# Designing a nanobody against a TfoX N-terminal domain protein

A histidine stands on one of the target's helices, in the middle of the site considered here, offering both a ring to pack against and nitrogens for hydrogen bonding. The target is a TfoX N-terminal domain-containing protein from Comamonadaceae, possibly a single domain of it, and the binder is a nanobody of 121 residues. All structures and binding effects described here are computer predictions, with no laboratory measurement behind them.

Target sequence: MPARPLSDEALQLAAAVRDALAHRGDVEERTLFGCLAFMVDGKLCLGVKGDELLVRLPPQRHAEFQERQGAREMSPTGKMPGYFWVEPDGYATRTQWEAWLHEALAFNPLARATPARRQRPGARDAEV

Starting nanobody: QVQLVETGGGSVQAGDSLTLSCAASERISSFYAMGWYRQVPGKEREPVAALAVLTNSGNYADSVEGRFTISRDNAKNTMYLRMSSLKPEDTAVYYCAADYSIRSNGEYFYWGQGTQVTVSS

This is the structural model for those sequences.
């Protein structure tokens, strides 16, 4: 079955992410977690679903990010620490937008790659 | 062109502390992120610590969490890695690196020359 077309909001947000990552030569776009994912150095960094931004952030600071305006954890069961959806109110200003980008890009080198041939965790805990 | 120069490496014993410095030719605020990597001969360079520049937030590999601290001094255009409770497994060449946010001339990641850290048992 063909994938559904992205909404206008998703296309605009994806264009903004592409512009922010334009200085990188190691960006790949693919579908993950039901969203358009931006892989940086082979690891999930940012994503787009509708008008929400997916950010991959340090799990050790999960509680801190949970308190940011417009952010909500991706997994309500707490099984995906560091993964957040950010609503438009959370990235509306240039300062907000840049803060999310800086945090995601700084974490990306430390992020664990999704294992291609290793056993995945047995639970399906990721949210759409 | 961005230049990064590491200093502060040396030989110490297990349990000792060292602080590495990375002097940048550009203002620290001109980068998205900065960080420290290390490399043992015959192995790939691995990330150790990263700093989100705008938010001044430090993040660490599991192997160094609680022992290493990344920080910066904007007036000196210098990033630091304070390494405590050093172990022989921390022996490596340490490199600072930066993701330049203003512009790239085909280079989107810059590296220093490296500084050797040797930790004896």
């Amino acid at each position: 079955m063909p994938a559904r077309p992205l909404s206008d909001e998703a296309l605009q947000l994806a264009a903004a992410v592409r512009d922010a990552l334009a200085h990188r030569g190691d960006v790949e776009e693919r579908t993950l977690f039901g969203c358009l994912a931006f892989m940086v150095d082979g690891k999930l960094c940012l994503g787009v679903k509708g008008d929400e931004l997916l950010v991959r952030l340090p799990p050790q600071r999960h509680a801190e990010f949970q308190e940011r305006q417009g952010a909500r954890e991706m997994s309500p069961t707490g099984k995906m620490p560091g993964y957040f959806w950010v609503e438009p109110d959370g990235y509306a200003t240039r300062t907000q937008w840049e803060a999310w980008l800086h945090e995601a890009l700084a974490f990306n080198p430390l992020a664990r790659a999704t294992p291609a041939r290793r056993q995945r965790p047995g639970a399906r805990d990721a949210e759409v | 062109q961005v230049q990064l120069v590491e200093t502060g490496g040396g030989s110490v014993q297990a349990g000792d502390s060292l602080t590495l410095s990375c002097a940048a030719s550009e203002r620290i605020s001109s980068f998205y992120a900065m960080g420290w990597y290390r490399q043992v001969p015959g192995k790939e360079r691995e990330p150790v610590a990263a700093l989100a520049v705008l938010t001044n937030s430090g993040n660490y590999a599991d192997s160094v969490e609680g022992r290493f601290t990344i920080s910066r001094d904007n007036a000196k255009n210098t990033m630091y890695l304070r390494m405590s409770s050093l172990k022989p497994e921390d022996t490596a060449v340490y490199y600072c690196a930066a993701d330049y946010s203003i512009r790239s001339n085909g280079e989107y990641f810059y590296w220093g020359q490296g500084t050797q850290v040797t930790v004896s048992s």

Residues are numbered sequentially along each chain, without an antibody numbering scheme. The central histidine is the target's His102. The nanobody's CDR1 and CDR2 loops cover its helix, from Glu98 to Ala106, and CDR2 also reaches the target's Pro58 and Arg61. Framework residues meet the target's Pro109, Leu110 and Arg112, while CDR3 lies along the target loop from His23 to Asp26.

Each mutant is built on the baseline, the best design so far, and compared with it.

## 1. Glutamine in place of Glu107

With glutamine in place of Glu107 in the nanobody's CDR3, predicted affinity increases. Neither side chain keeps a steady contact with the target, but the neighboring Tyr108 gains a hydrogen bond to the target's Asp26. Removing a negative charge may ease the loop's approach to that aspartate, although any such effect is indirect. Gln107 joins the baseline.

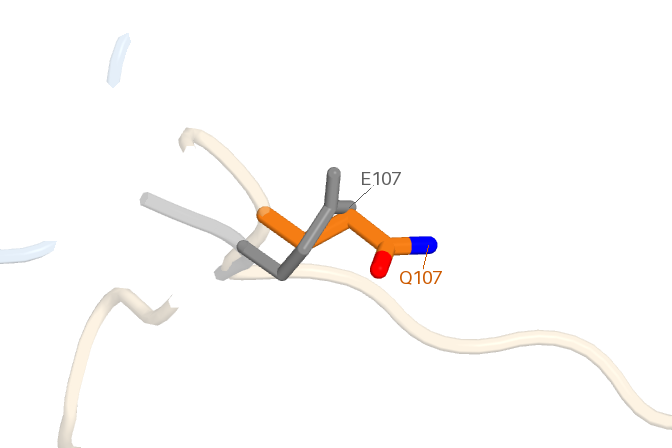
Glutamine in place of Glu107, with the old side chain gray and the new one orange; target residues, blue in these close-ups, are too distant to appear here. Only one of the repeated predictions is pictured each time, with dashes for its possible hydrogen bonds; only those that persist from model to model count as bonds in the text.

## 2. Lysine in place of Gly58, histidine in place of Asn59

These two CDR2 substitutions are predicted to diminish binding greatly. Gly58 only grazes the target's Arg61, and lysine there finds no steady partner. Asn59 rests on the target's Pro58 and hydrogen-bonds to Arg61, whereas histidine gives up that bond and touches Pro58, Ala106 and Leu110. The nanobody's Tyr108 also loses its bond to Asp26.

The missing bond to Arg61, a positive charge near that arginine and the loss of glycine's flexibility are all plausible costs, and this mutant cannot separate them. The baseline stands.

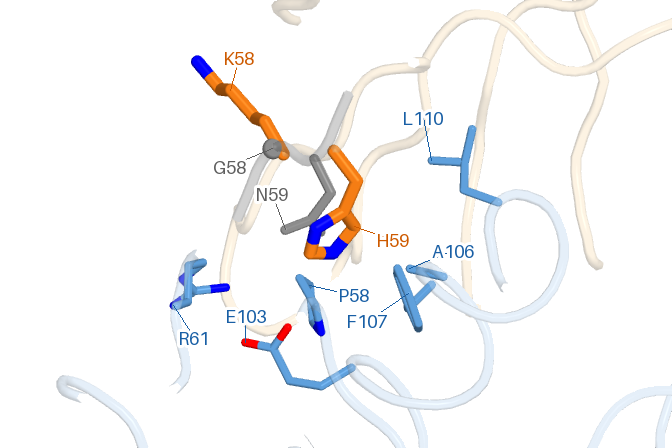
Lysine in place of Gly58 and histidine in place of Asn59, with target residues Pro58, Arg61, Glu103, Ala106, Phe107 and Leu110.

## 3. Tyrosine in place of Ala33

Tyrosine in place of Ala33, in CDR1, is disfavored by the calculation. Alanine sits against the target's Ala106, and tyrosine keeps that contact while extending to Pro109. Aromatic rings often pack well on proline, so the contacts do not explain the loss. Ala33 stays in the baseline.

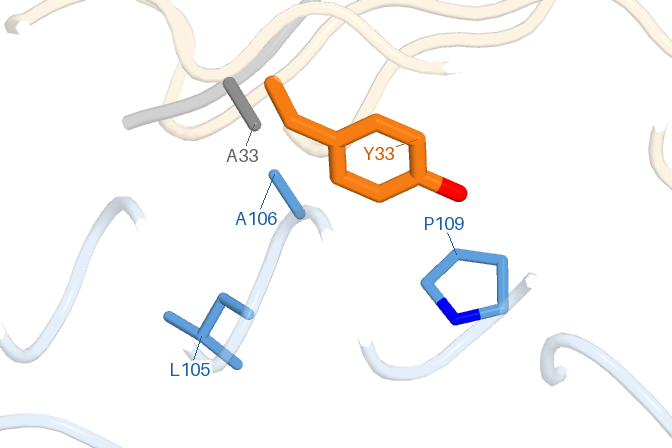
Tyrosine in place of Ala33, with target residues Leu105, Ala106 and Pro109.

## 4. Glutamate in place of Asp99 and of Arg103

A mutant with glutamate at both of these CDR3 positions is less likely to bind, by the model. Like Asp99, Glu99 hydrogen-bonds to the target's His23 and forms a salt bridge with Arg24, and it also leans on His23. The nanobody's Arg103 donates hydrogen bonds to the backbone of His23 and Arg24, but its replacement holds no steady contact. Tyr108 pulls away from the target's Gly25 and Asp26.

The lost backbone bonds are a reasonable suspect, though the pair alone cannot establish the cause. Neither substitution is kept.

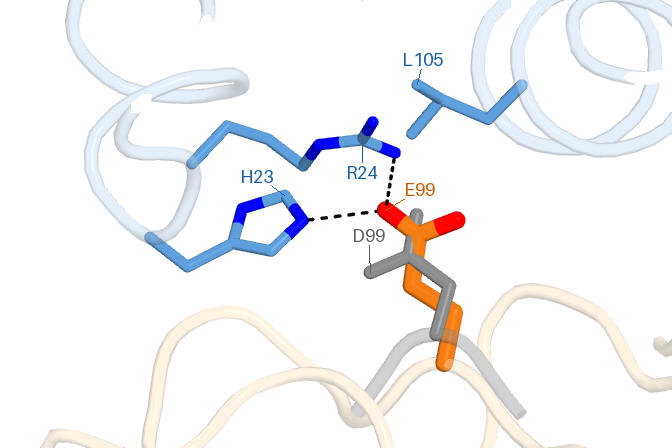
Glutamate in place of Asp99, with target residues His23, Arg24 and Leu105.

## 5. Lysine in place of Tyr32

Lysine in place of Tyr32, in CDR1, leaves predicted affinity essentially unchanged. Both residues lie against the target's His23, His102 and Leu105, and both keep a backbone hydrogen bond to His102. Elsewhere, the nanobody's Ala50 picks up a contact with Ala106. The methylene groups of lysine can apparently stand in for the ring. With nothing gained, the baseline retains tyrosine.

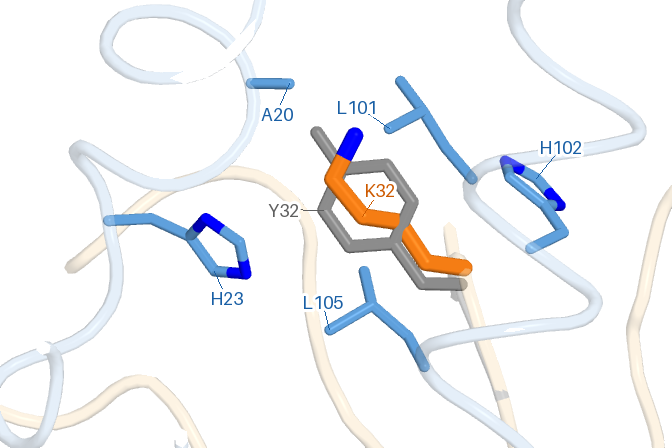
Lysine in place of Tyr32, with target residues Ala20, His23, Leu101, His102 and Leu105.

## 6. Glutamate in place of Arg103

On its own, glutamate in place of the nanobody's Arg103 is predicted to destabilize the complex severely. The hydrogen bonds to the backbone of the target's His23 and Arg24 give way to simple contact with His23, and framework Asp62 loses its salt bridge to the target's Arg112.

Backbone carbonyls need a donor, which arginine supplies and a carboxylate cannot. That probably accounts for mutant 4 as well, though it does not explain why the loss is larger here. Arg103 remains.

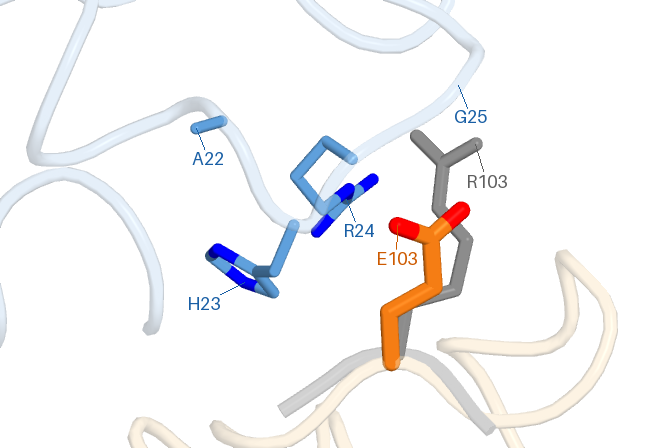
Glutamate in place of Arg103, with target residues Ala22, His23, Arg24 and Gly25.

## 7. Aspartate in place of Ser57

Predicted affinity decreases sharply with aspartate in place of Ser57, in CDR2. Serine hydrogen-bonds to both Arg61 and Glu103 of the target. Aspartate forms salt bridges with Arg61 and Arg68, but brings its charge close to the target's Glu64 and Glu103.

A hydroxyl can both donate and accept, which suits a patch of mixed charge. For aspartate, repulsion seems to outweigh the new salt bridges. The baseline keeps serine.

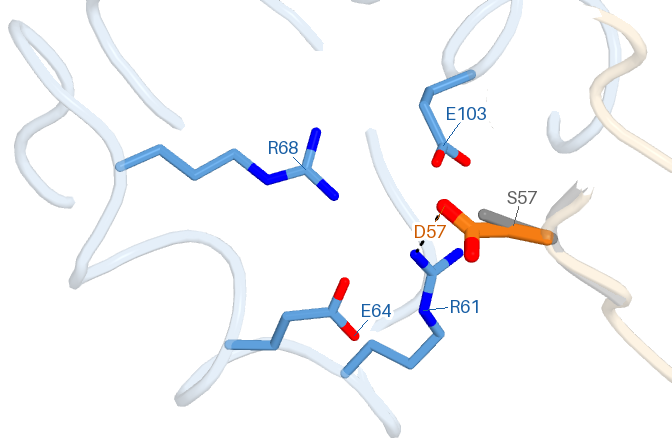
Aspartate in place of Ser57, with target residues Arg61, Glu64, Arg68 and Glu103.

## 8. Aspartate in place of Asn59

The calculation strongly disfavors aspartate in place of Asn59, in CDR2. Asparagine touches the target's Pro58 and bonds to Arg61, but the mutant cannot be placed reliably on the target, so its contacts are unknown. Because the two side chains have nearly the same shape, the added charge or the lost amide donor is the likely cause. The substitution is dropped.

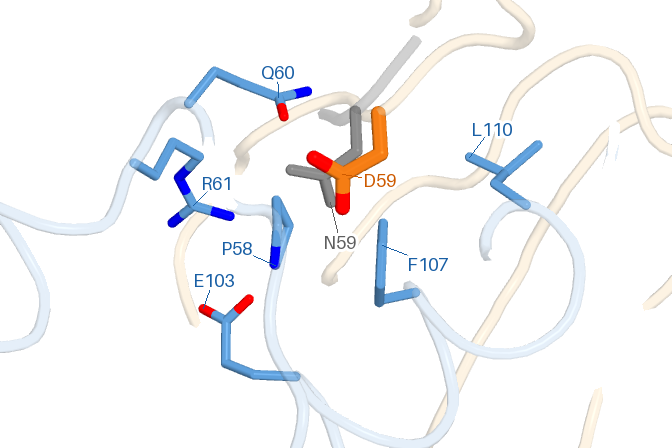
Aspartate in place of Asn59, with target residues Pro58, Gln60, Arg61, Glu103, Phe107 and Leu110.

## 9. Glutamate in place of Asn59

With glutamate in place of Asn59, the nanobody is much less likely to bind, by the model. Again no dependable arrangement emerges to compare with asparagine's hold on the target's Pro58 and Arg61. A longer reach does not rescue the acid. Together with the histidine mutant, this suggests that the position suits a small, neutral amide, and Asn59 stays.

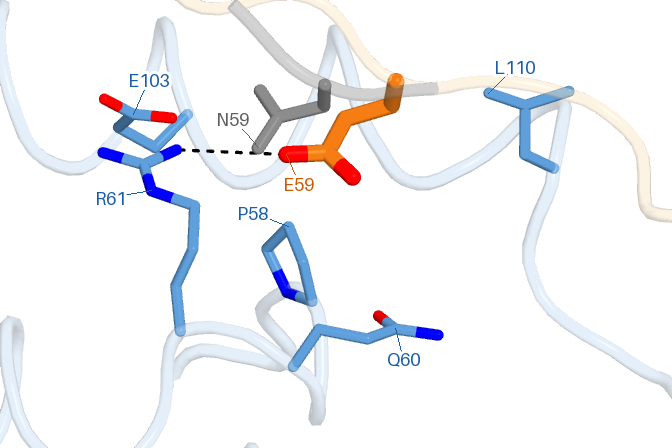
Glutamate in place of Asn59, with target residues Pro58, Gln60, Arg61, Glu103 and Leu110.

## 10. Glutamate in place of Asp99

Taken alone, glutamate in place of Asp99 in CDR3 is about neutral in the calculation. It preserves the hydrogen bond to the target's His23 and the salt bridge to Arg24, and adds packing on His23. Tyr108 again lets go of Gly25 and Asp26, at no evident net cost. Either acid appears to serve, which points to the Arg103 substitution as the trouble in mutant 4. The baseline keeps aspartate.

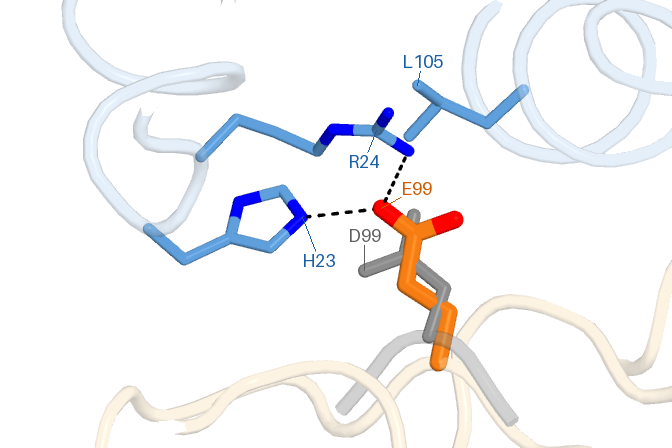
Glutamate in place of Asp99, with target residues His23, Arg24 and Leu105.

## 11. Tyrosine in place of Leu54, lysine in place of Tyr108

This pair, in CDR2 and CDR3 respectively, is predicted to diminish binding. Tyr54 retains leucine's packing on the target's Glu98, Ala99 and His102 and its backbone bond to His102, and it also touches and hydrogen-bonds to Thr95. Tyr108 spans the target's His23 through Asp26 and bonds to Asp26, whereas lysine merely touches that aspartate.

Losing the broad ring may cost more than Tyr54 adds, but neither substitution is tested alone. Both are set aside.

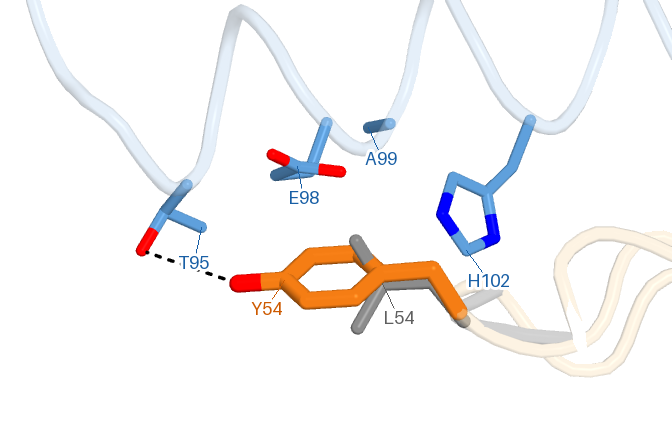
Tyrosine in place of Leu54, with target residues Thr95, Glu98, Ala99 and His102.

## 12. Phenylalanine in place of Tyr108

Phenylalanine in place of Tyr108, in CDR3, makes no appreciable difference to predicted binding. The ring still covers the target's His23, Arg24, Gly25 and Asp26, and only the hydrogen bond to Asp26 disappears. The hydroxyl therefore seems dispensable, so that bond is unlikely to explain the gain in mutant 1. The baseline is unchanged.

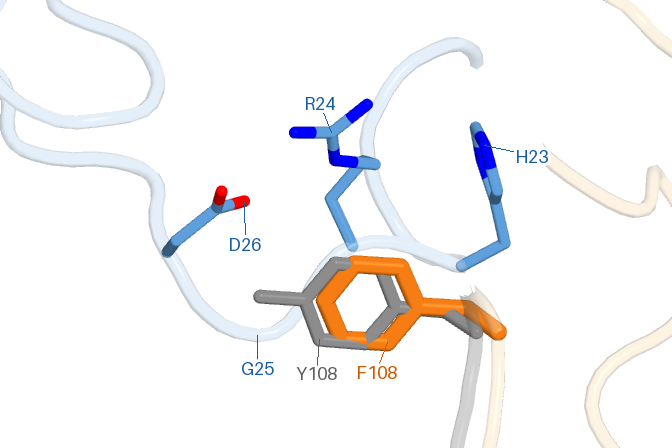
Phenylalanine in place of Tyr108, with target residues His23, Arg24, Gly25 and Asp26.

## 13. Valine in place of Phe31 and of Ser104

Valine at both positions, in CDR1 and CDR3, is predicted to destabilize the complex greatly. Residue 31 only brushes the target's His102 before and after, and residue 104 has no steady partner in either form. Tyr108 loses its hold on the target's Asp26, as it does harmlessly in mutant 10.

These contacts do not account for so large an effect. One or both original residues may support the shape of the loops, and both remain in the baseline.

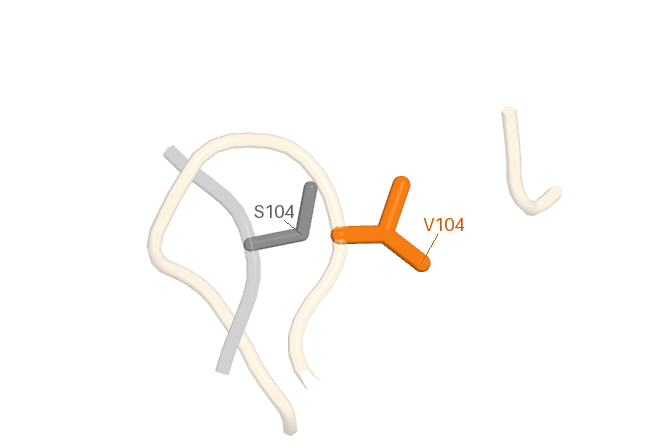
Valine in place of Ser104, with no target residue near enough to be drawn.

## 14. Tyrosine in place of Ala33, leucine in place of Ala50

Together, these CDR1 and CDR2 substitutions are favored by the calculation. Where Ala33 touches only the target's Ala106, Tyr33 now covers Leu105, Ala106 and Pro109. Leu50 extends alanine's contact with the target's Leu110 to include Pro109. Tyr108 no longer packs against Asp26.

Tyr33 alone is disfavored in mutant 3, so adding Leu50 reverses the outcome. The two may fill this nonpolar patch jointly, or leucine may supply the whole gain, since it is not tested alone. Both enter the baseline.

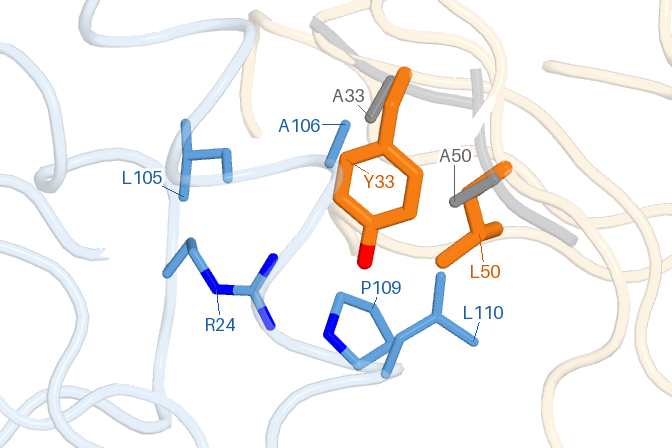
Tyrosine in place of Ala33 and leucine in place of Ala50, with target residues Arg24, Leu105, Ala106, Pro109 and Leu110.

## 15. Lysine in place of Ser101

Lysine in place of Ser101, in CDR3, is predicted to boost binding. Serine skims the target's His23, and lysine lightly touches both His23 and His102. The nanobody's Arg103 gives up its bond to the His23 backbone but keeps the one to Arg24. Such faint new contacts offer no clear explanation for the gain. Lys101 is carried forward.

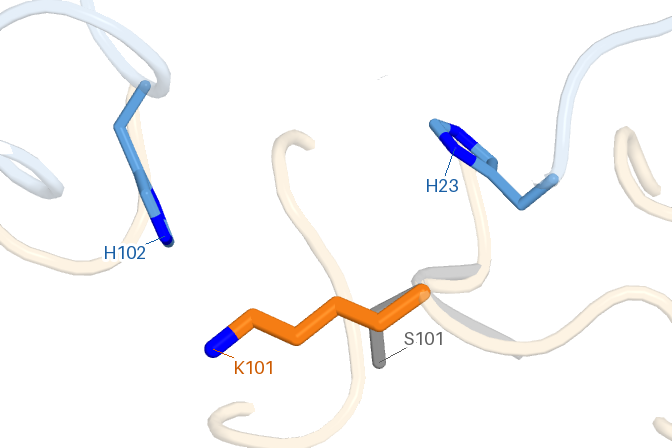
Lysine in place of Ser101, with target residues His23 and His102.

## The best design

Mutant 15 is the best overall, differing from the start by Tyr33, Leu50, Lys101 and Gln107. By the model, it is far more likely to bind than the starting nanobody, and its interface is predicted with confidence.

Final nanobody: QVQLVETGGGSVQAGDSLTLSCAASERISSFYYMGWYRQVPGKEREPVALLAVLTNSGNYADSVEGRFTISRDNAKNTMYLRMSSLKPEDTAVYYCAADYKIRSNGQYFYWGQGTQVTVSS

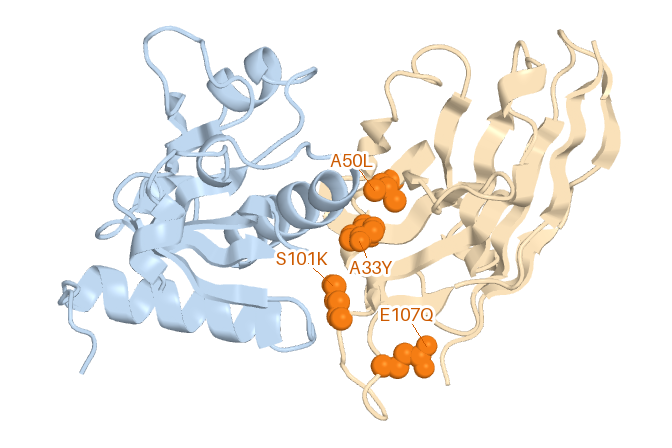
The whole final complex, with the target pale blue, the nanobody pale orange and the side chains that differ from the start as orange spheres.

## What this target wants from a binder

Around the target's His102, the predictions favor retaining the packing and backbone hydrogen bonds of nanobody residues 32 and 54, with tyrosine or lysine acceptable at 32. The nonpolar patch of Leu105, Ala106, Pro109 and Leu110 is best covered by Tyr33 and Leu50 together, beside framework Pro47.

Near the target's Arg61 and Glu103, the predictions favor small, neutral polar residues: Ser57 and Asn59, alongside Thr55. The target loop from His23 to Asp26 suits an acid at nanobody position 99, the donor Arg103 and probably an aromatic ring at 108. Lys101 and Gln107 are also favored, despite little or no direct contact.

The calculations argue against acids at nanobody positions 57, 59 and 103, and against Tyr33 without Leu50. They also disfavor the pairs Lys58 with His59, Tyr54 with Lys108, and Val31 with Val104.